The target is a zinc-responsive transcriptional regulator from Pirellulaceae.

Target sequence: MSVDERQAKPRFIDMLRVGEAADFLGVCKETLRNWDRSGKLVPKRNPVTGYRYYKQEDLERFFKKVVEERGDA

Starting antibody Fv, with heavy (HC) and light (LC) chains each numbered sequentially: VH: QVQLQESGPGLVKPSETLSLTCAVSGYSITSGDDWGWIRQPPGKGLEWIGSISYTGKTYYNPSLKSRVTISVDTSKNQFSLKLSSVTAADTAVYYCAGIDRRSQYPFNWGQGTLVTVSS VL: QSVLTQPPSVSAAPGQKVTISCSGSSSSLSLVKVSWYQQLPGTAPKLLIYDNNKRASGIPDRFSGSKSGTSATLGITGLQTGDEADYYCGTVTLQEPLVFGGGTKLEIK

Folding the sequences together gives this model.
């Protein structure tokens, strides 16, 4: 592992930005923004830029919860 | 021995409402599975329209969402589809189906009924 | 409908084996189960495979399903002329509890 790889910004390392998260879940970016505004799926925010960041494991958990709630309805 | 049978008019005028009923026999519509509608334009693929859960909650295809209503009549063991403001693009064979509650796959299908939208 | 992509057609001789692919457009396909349907000419679709690899009641074991990553596969061995049909995959998304692939026409030559 090179020194350059260790210098990645750890706060947001291995996180997905809103576009990548949307692609992962198969939804559009505005859907993710609406879910953030409504509290359904809340990302971390860069405190300077305001950009949304998502952990993939949180996206997977959210996806499974939504799908399972349909089966349990 | 579950059987599903679609019924309703085969011809609908543009701008009017397409209305179909699915009669379920050999299985209670309240027994815990979901019920849904799928259509297939002539020569084309399958498109899910929407479904209704055993609790009455509805799910609709986003591309059709404003025009679709699915409802249940438990006393007749039937469920129905209304699709408003139809155009020629809504010409299709319409299937009703029983949908597995857990994995959301249509486990049983009606025979299908062709609905043509034409003046 | 680009959520699930299938080849438009495949062909094979009687007695041979064929596979039909179903590819998801997003990584979320790895989190869901895939189903497969057979539609014989002029008839309603019928369930072949559910939960990725489980055969529906009455479906012979020459039909099989698998899923790996964002791709699912229907396998048919010992092809018979009666297998000539359209084949569809189906799955769930966050916005739809049911979405279908575009379908694959199997021709037996």
């Amino acid at each position: 592992m090179s020194v350059d790889e260790r210098q990645a910004k750890p706060r947001f390392i291995d996180m997905l930005r809103v576009g990548e998260a949307a692609d992962f879940l198969g939804v559009c970016k505005e859907t993710l923004r609406n879910w953030d505004r409504s509290g359904k799926l809340v990302p971390k925010r860069n405190p300077v830029t305001g950009y949304r960041y998502y952990k993939q494991e949180d996206l997977e958990r959210f996806f499974k919860k939504v799908v399972e709630e349909r089966g349990d309805a | 021995q579950v059987q599903l049978q679609e019924s309703g008019p085969g011809l609908v005028k543009p701008s009017e409402t397409l209305s179909l009923t699915c009669a379920v026999s050999g299985y209670s519509i309240t027994s815990g599975d979901d019920w849904g509608w799928i259509r297939q334009p002539p020569g084309k693929g399958l498109e899910w329209i929407g479904s209704i859960s055993y609790t009455g909650k509805t799910y609709y295809n986003p591309s059709l969402k404003s025009r679709v209503t699915i409802s249940v009549d438990t006393s007749k063991n039937q469920f129905s589809l209304k699709l408003s403001s139809v155009t020629a693009a809504d010409t299709a064979v319409y299937y009703c189906a029983g949908i597995d509650r857990r994995s959301q796959y249509p486990f049983n299908w009606g025979q299908g009924t062709l609905v043509t939208v034409s003046s | 409908q680009s959520v699930l992509t299938q080849p438009p057609s495949v062909s094979a001789a009687p007695g041979q084996k064929v596979t039909i692919s179903c590819s998801g457009s997003s990584s979320s396909l790895s989190l869901v189960k895939v189903s497969w349907y057979q539609q014989l000419p002029g008839t309603a679709p019928k369930l072949l495979i559910y939960d990725n690899n489980k055969r529906a009641s009455g479906i012979p074991d020459r039909f099989s399903g698998s899923k790996s990553g964002t791709s699912a596969t229907l396998g048919i061995t010992g092809l018979q002329t009666g297998d000539e049909a359209d084949y569809y995959c189906g799955t769930v998304t966050l916005q739809e509890p049911l979405v279908f692939g575009g379908g694959t026409k199997l021709e037996i030559k």

All structures and binding outcomes were predicted from modeled complexes, and none was measured.

The first variant combined LC Ser28Asp and LC Glu96Ile. Ser28, in CDR-L1, made a backbone hydrogen bond with target Phe24 and lay against Leu25 and Phe63, while Glu96, in CDR-L3, grazed target Arg70. In silico, the pair lowered affinity, and the starting design remained the reference. No reliable pose emerged. A charge beside hydrophobic residues may have been costly, as may losing an acid near arginine.

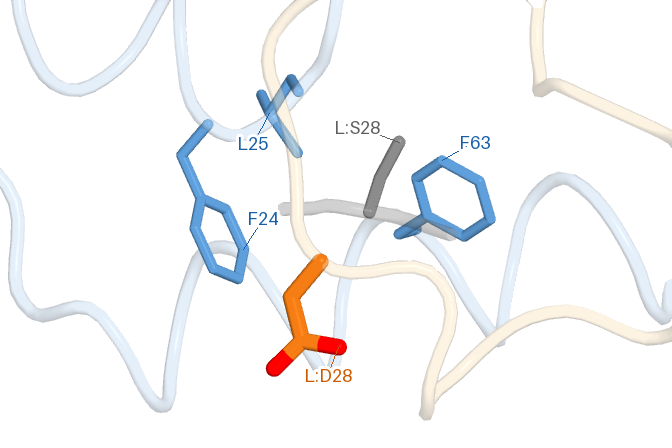
LC Ser28Asp overlaid on the reference pose near target Phe24, Leu25 and Phe63, with the old side chain gray, the new one orange and target residues blue. Here and below, any dashes link polar atoms that lie close in one sampled model; some don't hold up in repeat predictions, and the text doesn't count them.

HC Arg101Tyr was paired with LC Gln95Ile. Arg101, in CDR-H3, brushed target Gly71, and Gln95 rested on target Val27. Predicted affinity decreased relative to the reference. The complex could not be modeled with confidence, and those modest contacts did not explain the loss.

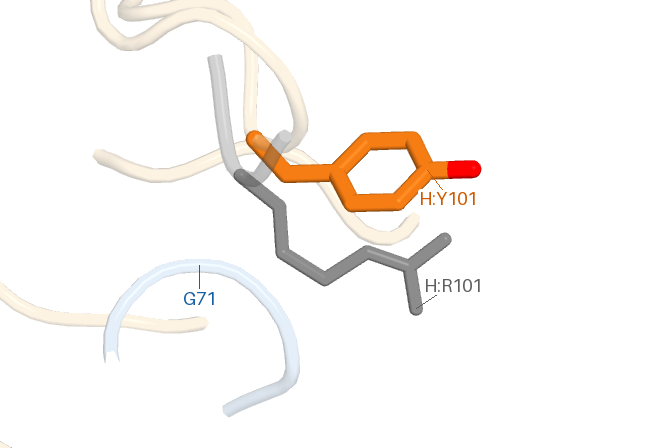
HC Arg101Tyr beside target Gly71.

LC Ser28Asp returned alongside LC Leu94Gln. Ser28 adjoined target Phe24, while Leu94 nestled among target Leu25, Val27, Trp35, Phe63 and Val66 and hydrogen-bonded to Arg70 through its backbone. The binder's predicted grip loosened, with no dependable pose. Both replacements brought polar groups to an oily surface, where shedding water would probably go unrewarded.

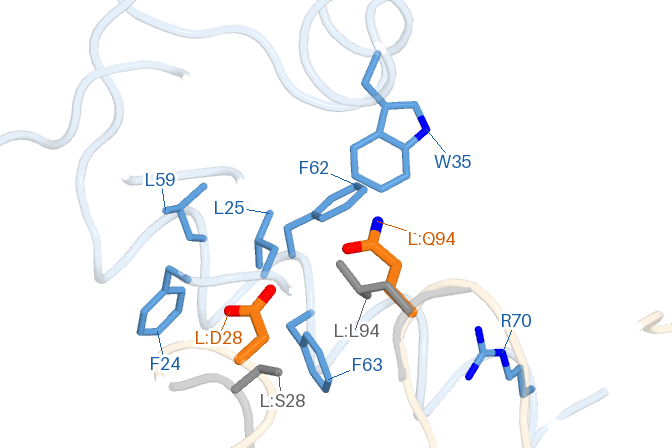
LC Leu94Gln and Ser28Asp overlaid on the reference pose near target Phe24, Leu25, Trp35 and Phe63.

LC Leu31His and Val32Tyr changed neighbors in CDR-L1. Leu31 touched target Phe24, Glu60, Phe63 and Lys64, and Val32 also met Phe63. This variant was predicted to bind more weakly than the reference. Its placement was uncertain, but the more polar rings may have fitted poorly where aliphatic side chains had sat.

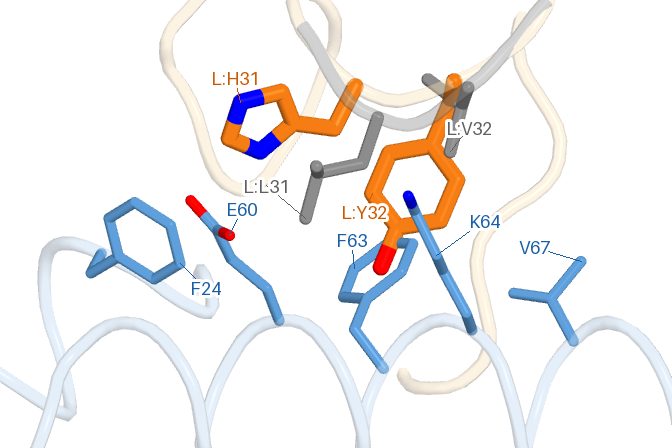
LC Leu31His and Val32Tyr overlaid on the reference pose near target Phe24, Glu60, Phe63 and Lys64.

LC Leu94Thr and Glu96Asp shortened the leucine in the target's hydrophobic patch and the acid near target Arg70. Modeling indicated lower affinity and gave no trustworthy pose. Aspartate preserved the charge, so the smaller, more polar threonine was the likelier culprit, although neither was tested alone.

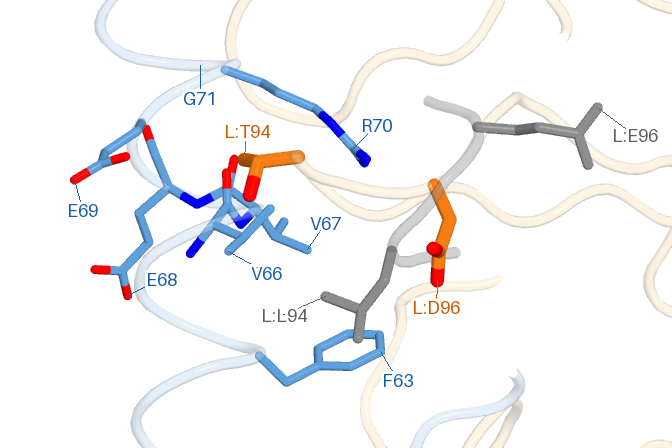
LC Leu94Thr and Glu96Asp overlaid on the reference pose near target Phe63, Val66 and Arg70.

LC Leu31Gly removed the side chain lying against target Phe24, Glu60, Phe63 and Lys64. Computed affinity fell below that of the reference, and no convincing pose remained. This single replacement showed that the position mattered, probably because leucine covered the target's aromatic rings, though glycine could also have made the loop floppier.

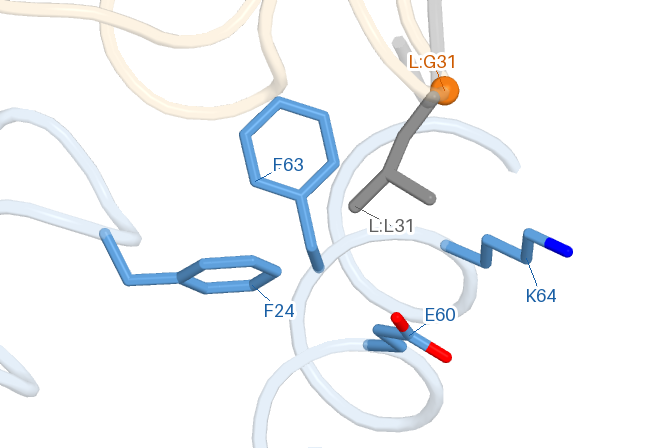
LC Leu31Gly overlaid on the reference pose near target Phe24, Glu60, Phe63 and Lys64.

LC Thr93Leu altered a CDR-L3 residue whose backbone hydrogen-bonded to target Arg70. The modeled hold on the target slackened, leaving the pose unresolved. Leucine has the same backbone groups, so that contact offered no direct explanation. Threonine may have helped shape the loop.

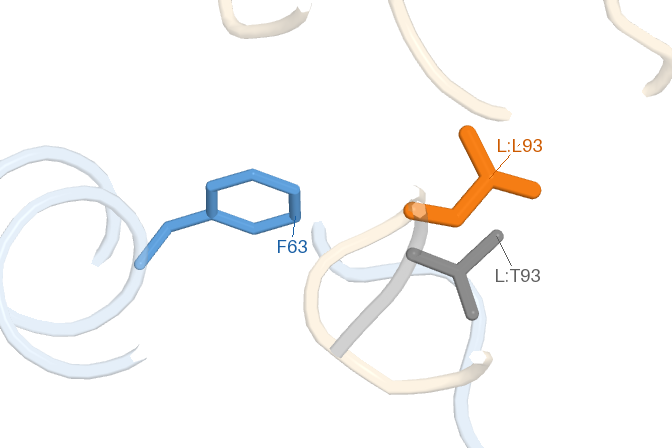
LC Thr93Leu overlaid on the reference pose near target Phe63.

LC Ser26Glu accompanied LC Leu94His. Ser26 skimmed target Asp23 through Gly26, while Leu94 filled the patch around target Trp35 and Phe63. The variant was a weaker predicted binder than the reference and lacked a credible pose. Histidine plausibly suited the hydrophobic patch poorly, and target Asp23 might have repelled the glutamate.

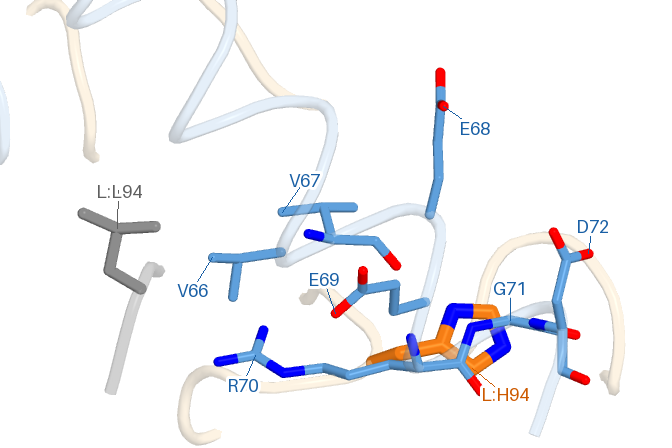
LC Leu94His overlaid on the reference pose near target Val66, Val67 and Arg70.

LC Ser28Gly and Leu31Tyr replaced residues that both touched target Phe24 and Phe63. In silico, they reduced affinity, and the binder could not be placed reliably. Given the earlier losses with histidine and glycine at LC position 31, a preference for leucine's size and shape seemed plausible, although the pairing left the cause open.

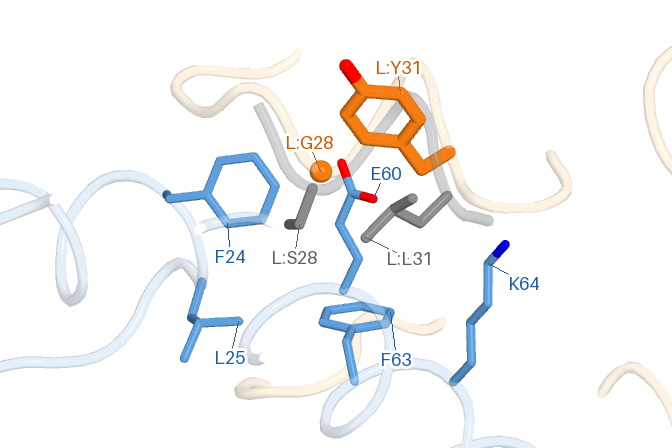
LC Leu31Tyr and Ser28Gly overlaid on the reference pose near target Phe24, Leu25 and Phe63.

LC Ser26Asn changed the serine that lightly touched target Asp23, Phe24, Leu25 and Gly26. Predicted affinity stayed about the same, and the reference was retained. Asparagine still grazed all but Leu25, suggesting a peripheral position with room for another small, neutral polar residue.

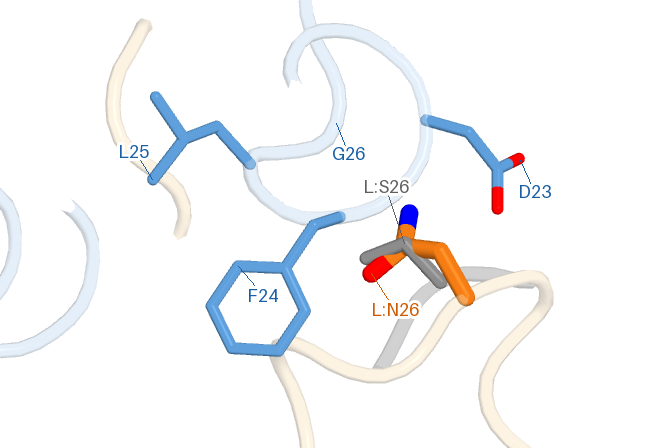
LC Ser26Asn beside target Asp23, Phe24, Leu25 and Gly26.

LC Leu94Ile rearranged the branching of the side chain that met target Leu25, Val27, Trp35, Phe63 and Val66. The predicted grip tightened, and this variant became the reference. Isoleucine gave up Val27 but reached target Phe62, keeping the other contacts and the backbone bond to Arg70. HC Thr55 also gained contact with target Ala73, and the LC Glu96 backbone bonded to Arg70. Unlike glutamine, threonine and histidine, isoleucine preserved leucine's nonpolar bulk, and its shape apparently fitted better.

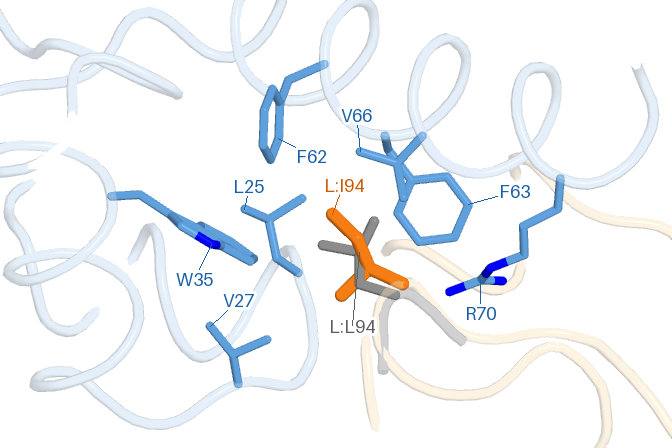
LC Leu94Ile among target Leu25, Val27, Trp35, Phe62, Phe63, Val66 and Arg70.

LC Ser28Gly was next combined with LC Val92Tyr. Ser28 still bonded to the backbone of target Phe24 and touched Phe63, while Val92 lay against target Val67. The variant was predicted to bind far more strongly, and both replacements entered the reference. Tyrosine kept the Val67 contact, whereas glycine made no lasting one. In CDR-H2, HC Ser53 and Thr55 gained hydrogen bonds to the backbone of target Gly71, although HC Arg101 lost touch with Gly71 and LC Glu96 lost its Arg70 bond. The larger ring may have reseated the binder, but the two replacements shared the credit.

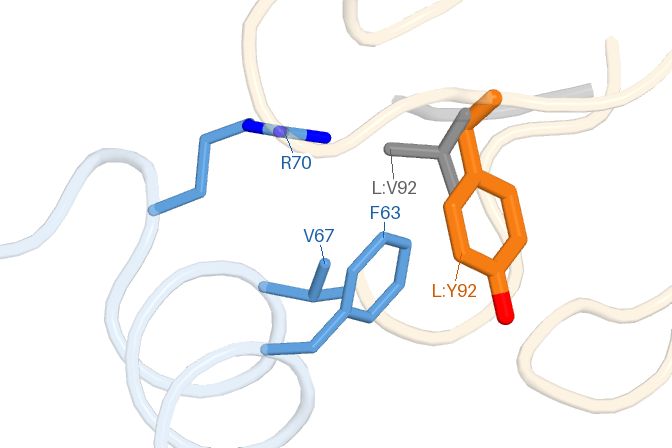
LC Val92Tyr near target Phe63, Val67 and Arg70.

HC Thr55Ser came with LC Leu29Phe. Thr55 bonded to the backbone of target Gly71 and touched Asp72 and Ala73, while Leu29 had no persistent target contact. In silico, the pair raised affinity, and both were carried forward. Serine retained the Gly71 bond and Ala73 contact, and phenylalanine remained off the target. LC Gly28 formed a backbone bond with target Phe24 as LC Ser27 lost its own bond there. A subtle loop adjustment was possible, but the contacts did not clearly explain the gain.

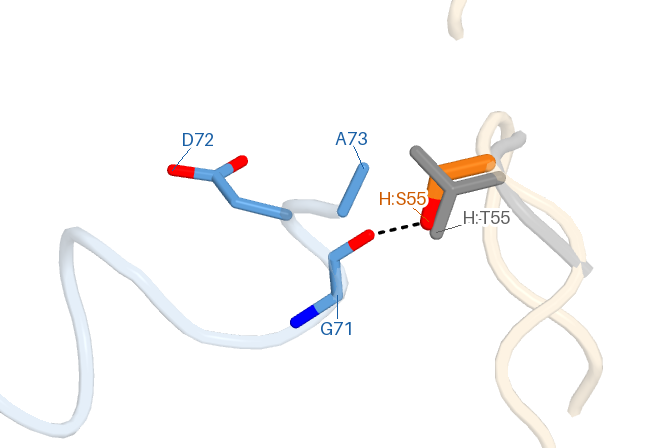
HC Thr55Ser beside target Gly71, Asp72 and Ala73.

HC Ser53Asp replaced a serine that sat against target Gly71 and hydrogen-bonded to its backbone. Computed affinity dropped sharply relative to the reference, which was kept. Aspartate only brushed target Arg70. HC Tyr54 lost its bond to target Asp72, and HC Ser55 lost hold of Gly71 and Ala73. New contacts from HC Tyr54 to Ala73 and HC Arg101 to Gly71 did not compensate. Aspartate probably failed to replace serine as a hydrogen-bond donor and may have repelled Asp72.

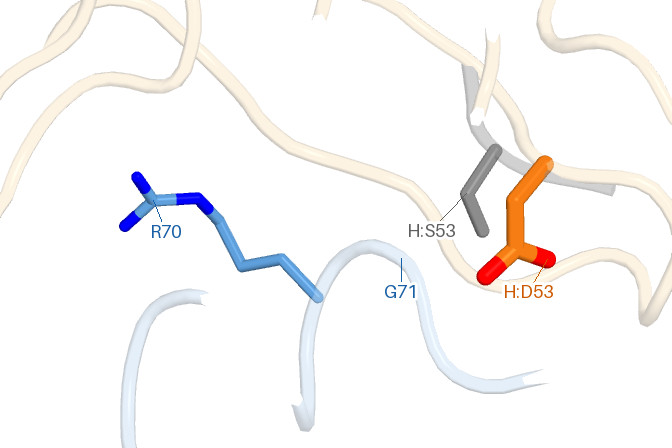
HC Ser53Asp near target Arg70 and Gly71.

LC Tyr92Ile and Gln95Leu changed the residues resting on target Val67 and Val27, respectively. The predicted grip loosened greatly, and neither was adopted. Both local contacts survived, and HC Tyr59 gained a bond to the backbone of target Arg70, yet HC Ser53 lost Gly71 and HC Tyr54 lost its Asp72 bond. The Ser53 contact had arrived with LC Tyr92, suggesting that the ring helped position the heavy chain, though LC Gln95Leu could also have contributed.

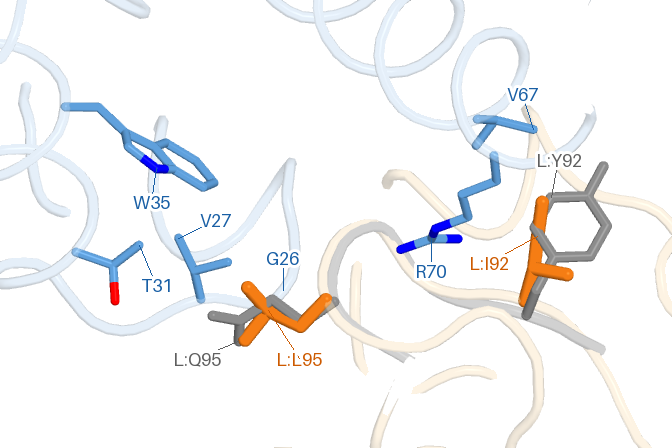
LC Gln95Leu and Tyr92Ile near target Val27, Trp35, Val67 and Arg70.

The best design carried HC Thr55Ser with LC Ser28Gly, Leu29Phe, Val92Tyr and Leu94Ile. It was predicted to bind far better than the starting design, with moderate confidence in its interface.

Its sequence: VH: QVQLQESGPGLVKPSETLSLTCAVSGYSITSGDDWGWIRQPPGKGLEWIGSISYSGKTYYNPSLKSRVTISVDTSKNQFSLKLSSVTAADTAVYYCAGIDRRSQYPFNWGQGTLVTVSS VL: QSVLTQPPSVSAAPGQKVTISCSGSSSGFSLVKVSWYQQLPGTAPKLLIYDNNKRASGIPDRFSGSKSGTSATLGITGLQTGDEADYYCGTYTIQEPLVFGGGTKLEIK

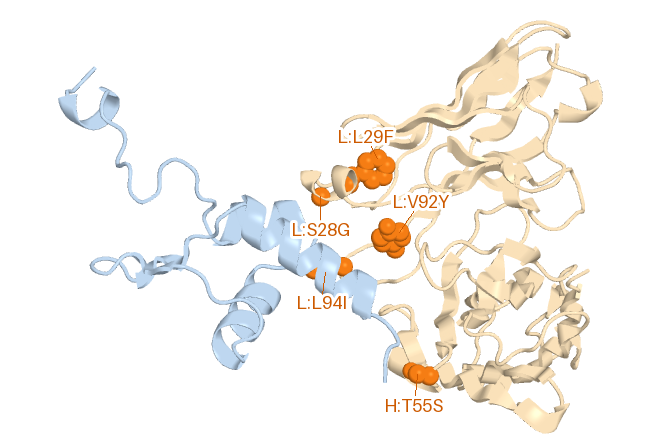
The final complex, with the target pale blue, the binder pale orange and side chains differing from the start as orange spheres.

The predictions favored nonpolar light-chain residues against the target's hydrophobic surface: LC Ile94 at Leu25, Trp35, Phe62, Phe63 and Val66, and LC Leu31 at Phe24 and Phe63. The best design also had aromatic LC Tyr92 at target Val67 and kept LC Thr93, whose backbone joined that of Ile94 in bonding to target Arg70.

The target's tail favored hydrogen-bond donors. HC Ser53, Ser55 and Tyr59 bonded to the backbone of target Gly71, while HC Tyr54, Lys57 and Arg101 engaged target Asp72, the arginine through a salt bridge.

The clearest replacements to avoid, each predicted to weaken binding on its own, were aspartate at HC 53, glycine at LC 31 and leucine at LC 93. Polar residues at LC 94, rings at LC 31, aspartate at LC 28 and aliphatic residues at LC 95 were also disfavored, though only ever in combination with other replacements.